The target is a stalk domain-containing protein from Paenibacillus, and the sequence used here may represent a single domain of it. The binding site consists mostly of loops, with a short helical stretch alongside. The binder is a 241-residue antibody Fv. All structures and outcomes described here are model predictions, and none comes from experiment.

Target sequence: MSCVTPVSKQLFVPAKAAFEAKGAKFSADTKVITVTKGSNKLEFPVYKSIATLNGKHSTLNGVIVFNGIDYFVPQQAIDLIQ

Starting design: VH: QVQLVQSGAEVKKPGSSVKVSCKASGGSIRYSLISWVRQAPGQGLEWMGWIISIVGTTNYAQKFQGRVIITADESSNTAYMELNSLKSEDTAVYYCAKYDRVKEKKKGKLKTTVVEIWGQGTMVTVSS VL: DIVLTQTPLSLPVSLGDQASISCRSSQSVLFPEGGKLLHWYLQKPGQSPKLLIYKVSDRASGVPDRFSGSGSGTDFTLKISRVEAEDLGVYFCSQPGEQMRTTFGAGTKLELK

Backbone model:
Amino acid sequence: MSCVTPVSKQLFVPAKAAFEAKGAKFSADTKVITVTKGSNKLEFPVYKSIATLNGKHSTLNGVIVFNGIDYFVPQQAIDLIQ
Amino acid sequence: QVQLVQSGAEVKKPGSSVKVSCKASGGSIRYSLISWVRQAPGQGLEWMGWIISIVGTTNYAQKFQGRVIITADESSNTAYMELNSLKSEDTAVYYCAKYDRVKEKKKGKLKTTVVEIWGQGTMVTVSS
Amino acid sequence: DIVLTQTPLSLPVSLGDQASISCRSSQSVLFPEGGKLLHWYLQKPGQSPKLLIYKVSDRASGVPDRFSGSGSGTDFTLKISRVEAEDLGVYFCSQPGEQMRTTFGAGTKLELK
Repeated sequence: MSCVTPVSKQLFVPAKAAFEAKGAKFSADTKVITVTKGSNKLEFPVYKSIATLNGKHSTLNGVIVFNGIDYFVPQQAIDLIQ
Repeated sequence: QVQLVQSGAEVKKPGSSVKVSCKASGGSIRYSLISWVRQAPGQGLEWMGWIISIVGTTNYAQKFQGRVIITADESSNTAYMELNSLKSEDTAVYYCAKYDRVKEKKKGKLKTTVVEIWGQGTMVTVSS
Repeated sequence: DIVLTQTPLSLPVSLGDQASISCRSSQSVLFPEGGKLLHWYLQKPGQSPKLLIYKVSDRASGVPDRFSGSGSGTDFTLKISRVEAEDLGVYFCSQPGEQMRTTFGAGTKLELK
């Protein structure tokens, strides 16, 4: 049996918990997630696959999702901040 | 505030399939995660799966993997849950649900709080 | 997947009593900051479930302040400071696991003695 998950999709992770576990400050509204750590500022528009790290754009391999309570991001997004 | 209205009760024979609809009003389902939960008579709540409407991604509880198909149609603002190969143990009320955010006054100030909107439930009875 | 264990399964009370319901999660490693994703629901007879508390301690819309939630890690508690007749029913805890898969506890029936 293949080890590929159904739909072969990236993992969605709970963003607040994941970023705070890396020592970052998490804030969000219905339009954008903002993450800061030291001098680094990371932004994710909700329902888009775009990240901005200190003004530099990159493309994510999944969509930023808000389910009404929690924000979920692809693991790639968590990896953008050290 | 969003409302979810489900299709009516169904009586099914073992081996058949059922497709329950969940139509939203008061807001688009485009940016919603829609969950499906069932409850057998006298039993607790059992999560079946969800769909993230804008991306079409689904996730199903292991118990239902291979038997359940959850879809969403933005043009009709309706989510669907189809359960195949029905057994008598599938007799239950089936619910759709989503979170929403509302403004309410607390101590004279307007605050955004969370509510979860549930459909009214759809009784599916599986009997010979 | 996460298993949520609720205790007690039945909680007989008199109106005006304080009530306390426990929920224990089988996993804490997915939530290193104390499992802030735990939610509580009330289902009254003949009704759909209603969200009561989200993210451990935040009251949902319309929920009176006699309801409070607390806990961290794997251990969570719902308290009702003074039980009223409208509070009777079955309480469920709920927590998303990996891939946002949801688990419900088996429920605690709050009922009159």

Residues are numbered sequentially along each chain, without an antibody numbering scheme. Binder residues are labelled heavy or light, and all others belong to the target. In the starting design, heavy CDR-H1 and CDR-H2 meet target F12, Y47, V63 and V65, while CDR-H3 covers the F66 to I69 loop. The light chain touches L11, F12, P14, A21, I69 and F72. Each mutant is built on and compared with the reference, the best design up to that point.

The first mutation, heavy I54F, replaces a CDR-H2 isoleucine that packs against target Y47. The mutant shows unchanged predicted binding. The phenylalanine also rests on Y47, and light M100 gains contact with V65. Either hydrophobic side chain appears to cover the tyrosine adequately, and the starting design remains the reference.

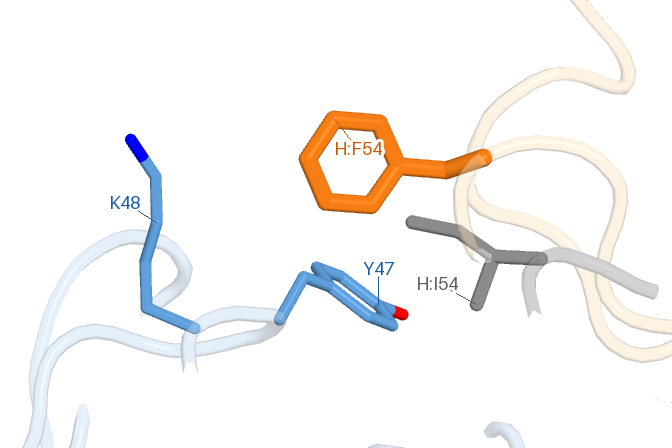
Heavy I54F is shown near target Y47 and K48, with the old side chain in gray, the new one in orange and target residues in blue. Throughout, dashed lines are the polar contacts of just the one model drawn; some don't hold up in repeat predictions, and the text doesn't count them.

Light L37V shortens a CDR-L1 side chain that lies against target P14. This should make binding no different. The valine no longer reaches P14 and only grazes D70, while light Q99 trades packing on L11 for a hydrogen bond to the Q10 backbone. The leucine contact may contribute little, or the new bond may offset its loss. The leucine stays.

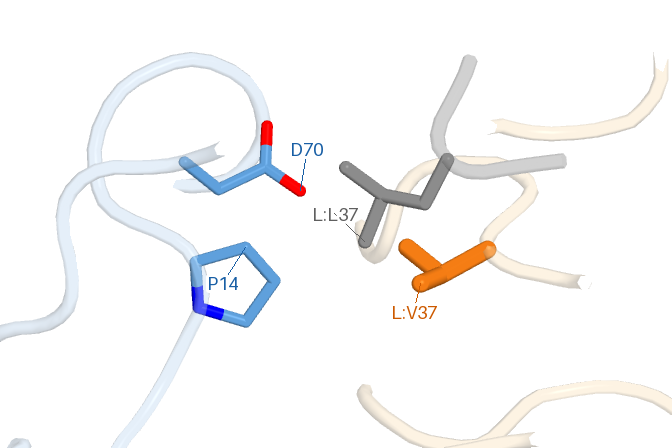
Light L37V is shown with target P14 and D70.

Light E33D alters a CDR-L1 glutamate that brushes A17 and A21 on the target helix. In this mutant, the modelled interaction is preserved. The aspartate packs on A17, but it carries the same charge, and an alanine side chain offers no polar partner to either acid. The mutation is not kept.

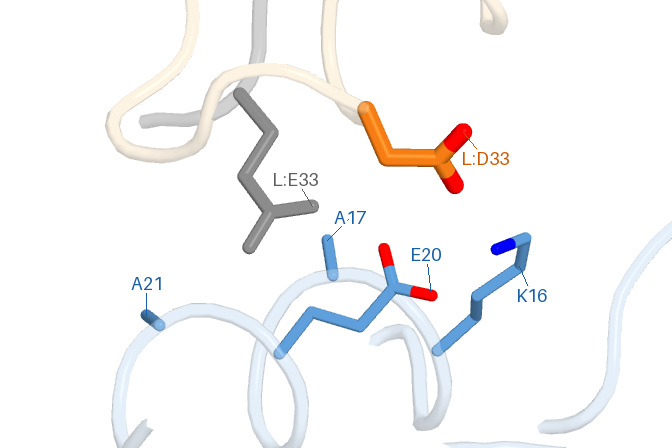
Light E33D is shown with target K16, A17, E20 and A21.

Heavy Y31R replaces a CDR-H1 tyrosine that packs on target Y47 and hydrogen-bonds to it through the backbone. Relative to the reference, the mutant is predicted to bind more tightly. The arginine keeps both interactions and adds a hydrogen bond to the T30 backbone. Elsewhere, heavy V55 gains Y47, light Q99 moves from L11 to the Q10 backbone, and light M100 loses F12. The benefit plausibly comes from a side chain long enough to lie along the ring and still donate a hydrogen bond beyond it. This mutant becomes the reference.

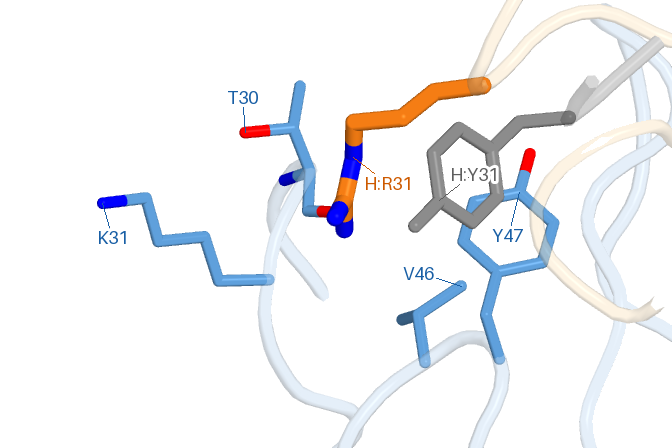
Heavy Y31R is shown with target T30, K31, V46 and Y47.

Light F31W enlarges a CDR-L1 aromatic residue that sits on target V13 and P14. With this mutation, the binder likely ranks alongside the reference. The tryptophan covers the same residues, so its larger ring seems to find no additional surface. The phenylalanine is retained.

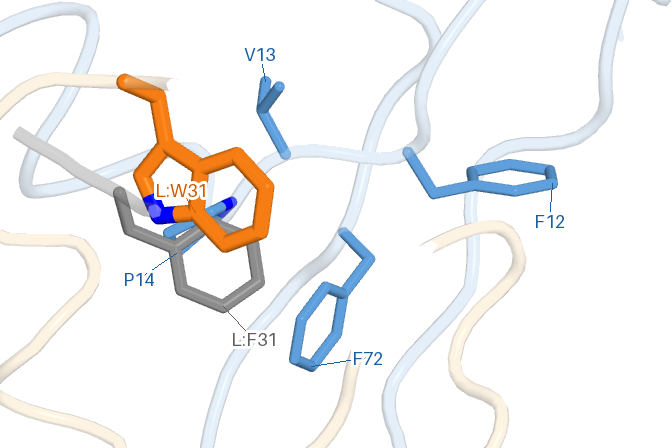
Light F31W is shown with target F12, V13, P14 and F72.

Heavy T57I changes a CDR-H2 threonine that makes only marginal contact with target V63. The mutant shows far better predicted binding. The pose shifts, the isoleucine packs against S8, and light M100 regains F12. Exchanging a hydroxyl for a larger nonpolar group probably helps seat CDR-H2 against the target's N-terminal segment, although the gain cannot be assigned to the S8 contact alone. Heavy Y31R/T57I is now the reference.

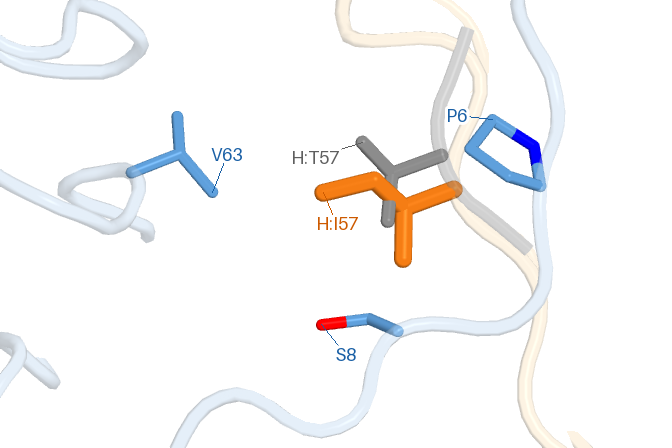
Heavy T57I is shown with target P6, S8 and V63.

Heavy I57H puts an imidazole in place of the isoleucine lying on target S8. This should make binding far weaker. The pose shifts again, and the histidine rests on V63 instead. Light M100 loses F12, while light E98 picks up L11. A flat, polar ring apparently cannot support the arrangement that isoleucine allows, and the mutation is discarded.

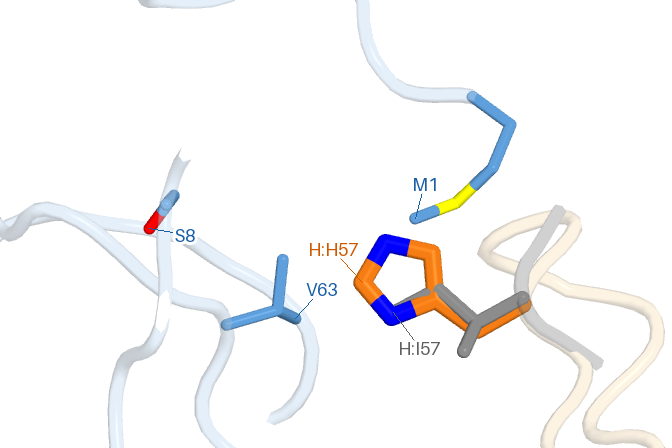
Heavy I57H is shown with target M1, S8 and V63.

Light D58N removes the charge from a CDR-L2 residue with no stable target contact. The computed interaction is preserved. The asparagine is likewise out of contact, consistent with a position that matters little to the interface. The reference is unchanged.

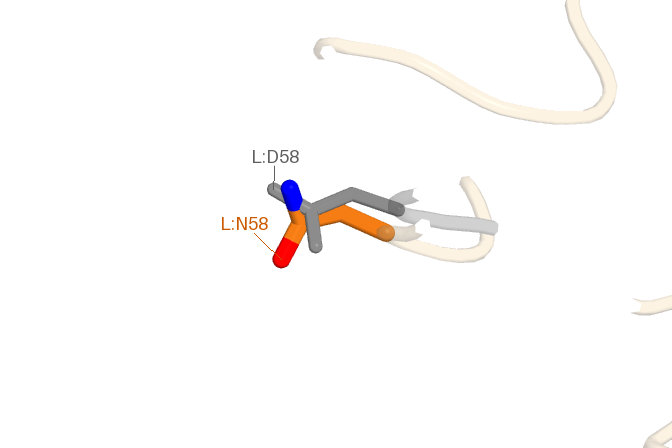
Light D58N is shown, with no target residue close enough to be drawn.

Heavy V115R replaces a CDR-H3 valine that also lacks a stable target contact. Compared with the reference, the mutant is expected to bind more tightly. The arginine makes no lasting contact either, but heavy I51 now packs on T5, heavy N59 hydrogen-bonds to the S8 backbone, and light E33 packs on P14. The effect may be indirect, perhaps through loop conformation, since the contacts do not explain how it arises. Heavy Y31R/T57I/V115R becomes the reference.

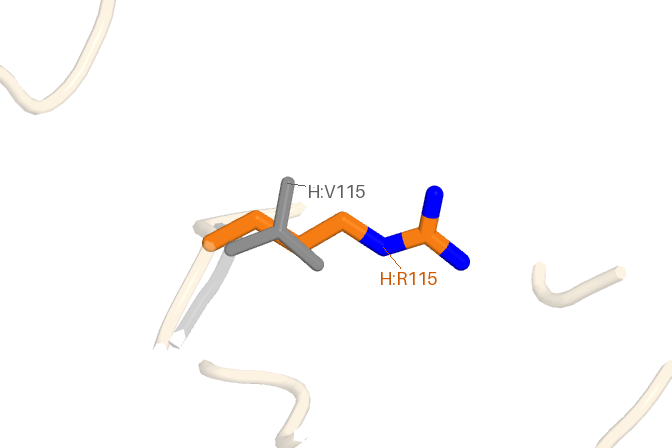
Heavy V115R is shown, with no target residue near enough to be drawn.

Heavy I57T restores the original threonine in this new background, replacing the isoleucine on target S8. The binder likely ranks far below the reference. The threonine has no persistent contact, heavy W50 loses F12, and heavy I51 and T58 both lose T5. Light Q99 gains a hydrogen bond to the Q10 backbone. These losses suggest that the isoleucine helps hold the surrounding CDR-H2 residues on the target, so it is kept.

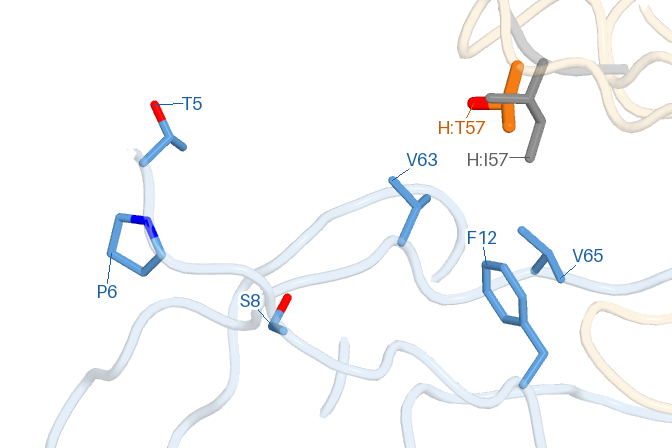
Heavy I57T is shown with target T5, P6, S8, F12, V63 and V65.

Heavy G56R adds a long, charged side chain to a CDR-H2 glycine that skims target T5 and P6. The mutant shows no change in predicted binding. The arginine touches the same residues just as lightly, suggesting that there is room for it but no useful partner. It is not carried forward.

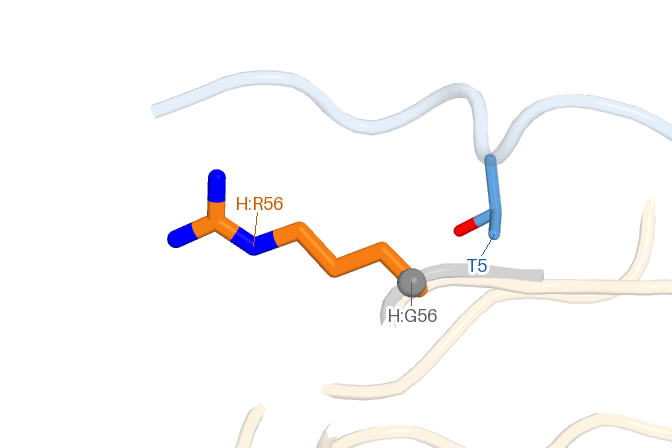
Heavy G56R is shown with target T5.

Heavy I57L exchanges the isoleucine on target S8 for its isomer. This should leave binding about the same. The leucine also packs on S8, heavy V55 gains V65 and light Q99 gains K9, while light E33 loses P14. Size and aliphatic character seem to matter more here than the position of the branch. The reference keeps its isoleucine.

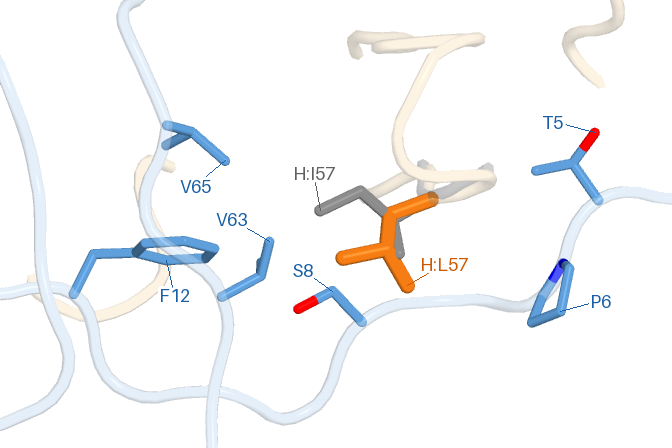
Heavy I57L is shown with target T5, P6, S8, F12, V63 and V65.

Heavy Y99D replaces a CDR-H3 tyrosine that lies over target G68 and I69. In this mutant, the predicted interaction is greatly weakened. The complex cannot be placed with confidence, so no new contacts can be assigned. A short, charged side chain would probably cover this nonpolar patch poorly and be costly to bury. The tyrosine is retained.

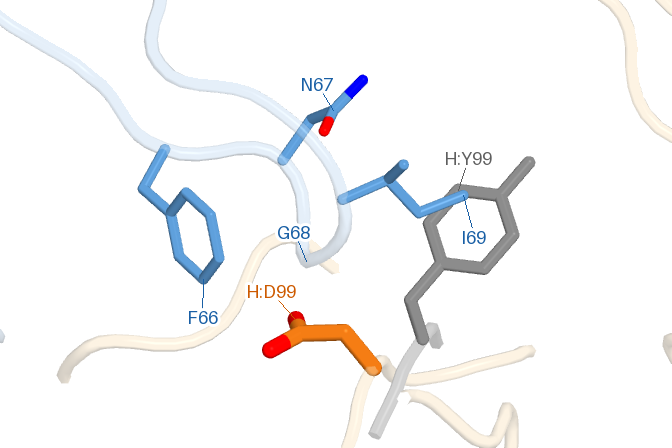
Heavy Y99D is shown with target F66, N67, G68 and I69.

Heavy T58Y changes a CDR-H2 threonine that packs on target T5 and forms backbone-to-backbone hydrogen bonds with P6 and S8. Against the reference, the mutant is predicted to bind more weakly. The tyrosine packs on V4, T5 and P6, and its backbone pairs with V7 instead. Heavy I57 and N59 move from S8 to V7, heavy I51 loses T5, and light Q99 bonds to the S8 backbone. The bulky ring appears to push the backbone pairing into a less favorable register, and the mutation is dropped.

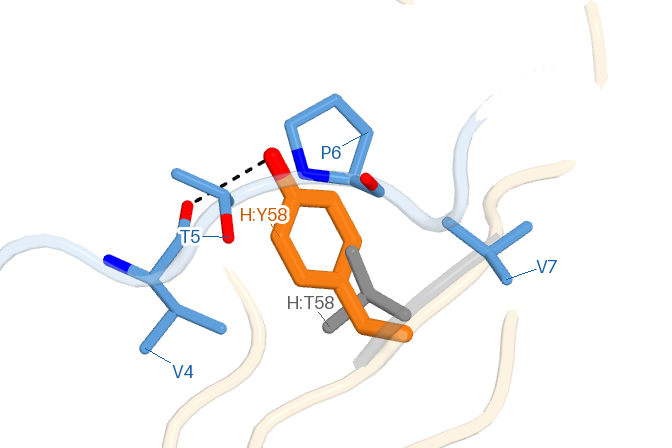
Heavy T58Y is shown with target V4, T5, P6 and V7.

Heavy I57F substitutes an aromatic ring for the isoleucine on target S8. The binder likely ranks below the reference. The phenylalanine settles against F12, V63 and V65, and light Q99 gains contacts with F12 and the Q10 backbone. However, heavy I51 loses T5, heavy N59 loses its bond to S8, and light E33 loses P14. Like histidine, this ring favors the V63 side, and its hydrophobic packing apparently does not compensate for a looser hold on the N-terminal segment. It is not adopted.

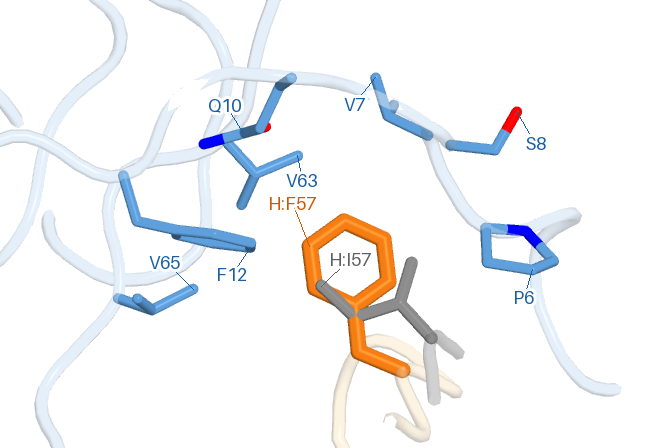
Heavy I57F is shown with target P6, V7, S8, Q10, F12, V63 and V65.

The best design overall is heavy Y31R/T57I/V115R, with the light chain unchanged. It is predicted to bind far better than the starting design, and its interface is modelled with confidence.

Final design: VH: QVQLVQSGAEVKKPGSSVKVSCKASGGSIRRSLISWVRQAPGQGLEWMGWIISIVGITNYAQKFQGRVIITADESSNTAYMELNSLKSEDTAVYYCAKYDRVKEKKKGKLKTTVREIWGQGTMVTVSS VL: DIVLTQTPLSLPVSLGDQASISCRSSQSVLFPEGGKLLHWYLQKPGQSPKLLIYKVSDRASGVPDRFSGSGSGTDFTLKISRVEAEDLGVYFCSQPGEQMRTTFGAGTKLELK

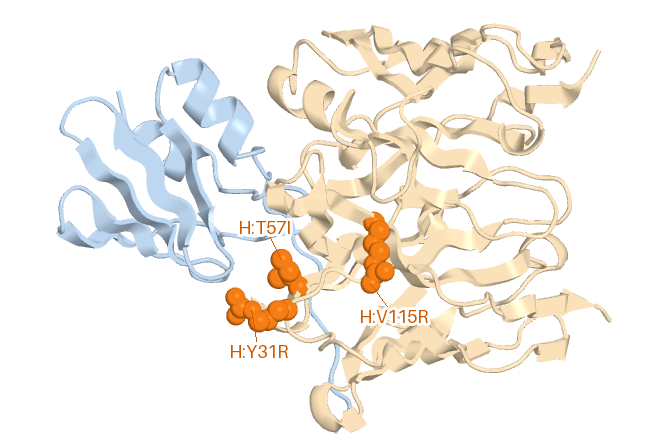
The whole final complex is shown with the target in pale blue, the binder in pale orange and the side chains that differ from the start as orange spheres.

For this target, the predictions favor a binder that holds the T5 to S8 segment with CDR-H2. This calls for a medium-sized aliphatic side chain, isoleucine or leucine, at heavy 57, and a compact threonine at heavy 58, whose backbone pairs with P6 and S8. Heavy I51 and N59 add to this hold. Target Y47 is covered by hydrophobic residues at heavy 52, 54 and 55, and arginine is preferred to tyrosine at heavy 31, where it also reaches the T30 backbone. Heavy Y99 supplies an aromatic surface over G68 and I69. Arginine at heavy 115 is favored as well, although it makes no steady contact.

In the final model, light M100 packs on target F12, V65 and F72, and light K55 forms a salt bridge with D70, but neither position is tested by mutation. The substitutions examined at light 31, 33, 37 and 58 and at heavy 54 and 56 are predicted to be neutral. The predictions argue against threonine, histidine or phenylalanine at heavy 57, tyrosine at heavy 58 and aspartate at heavy 99. Added bulk appears unhelpful when it disturbs the contacts with the target's N-terminal segment, even if it brings new packing elsewhere.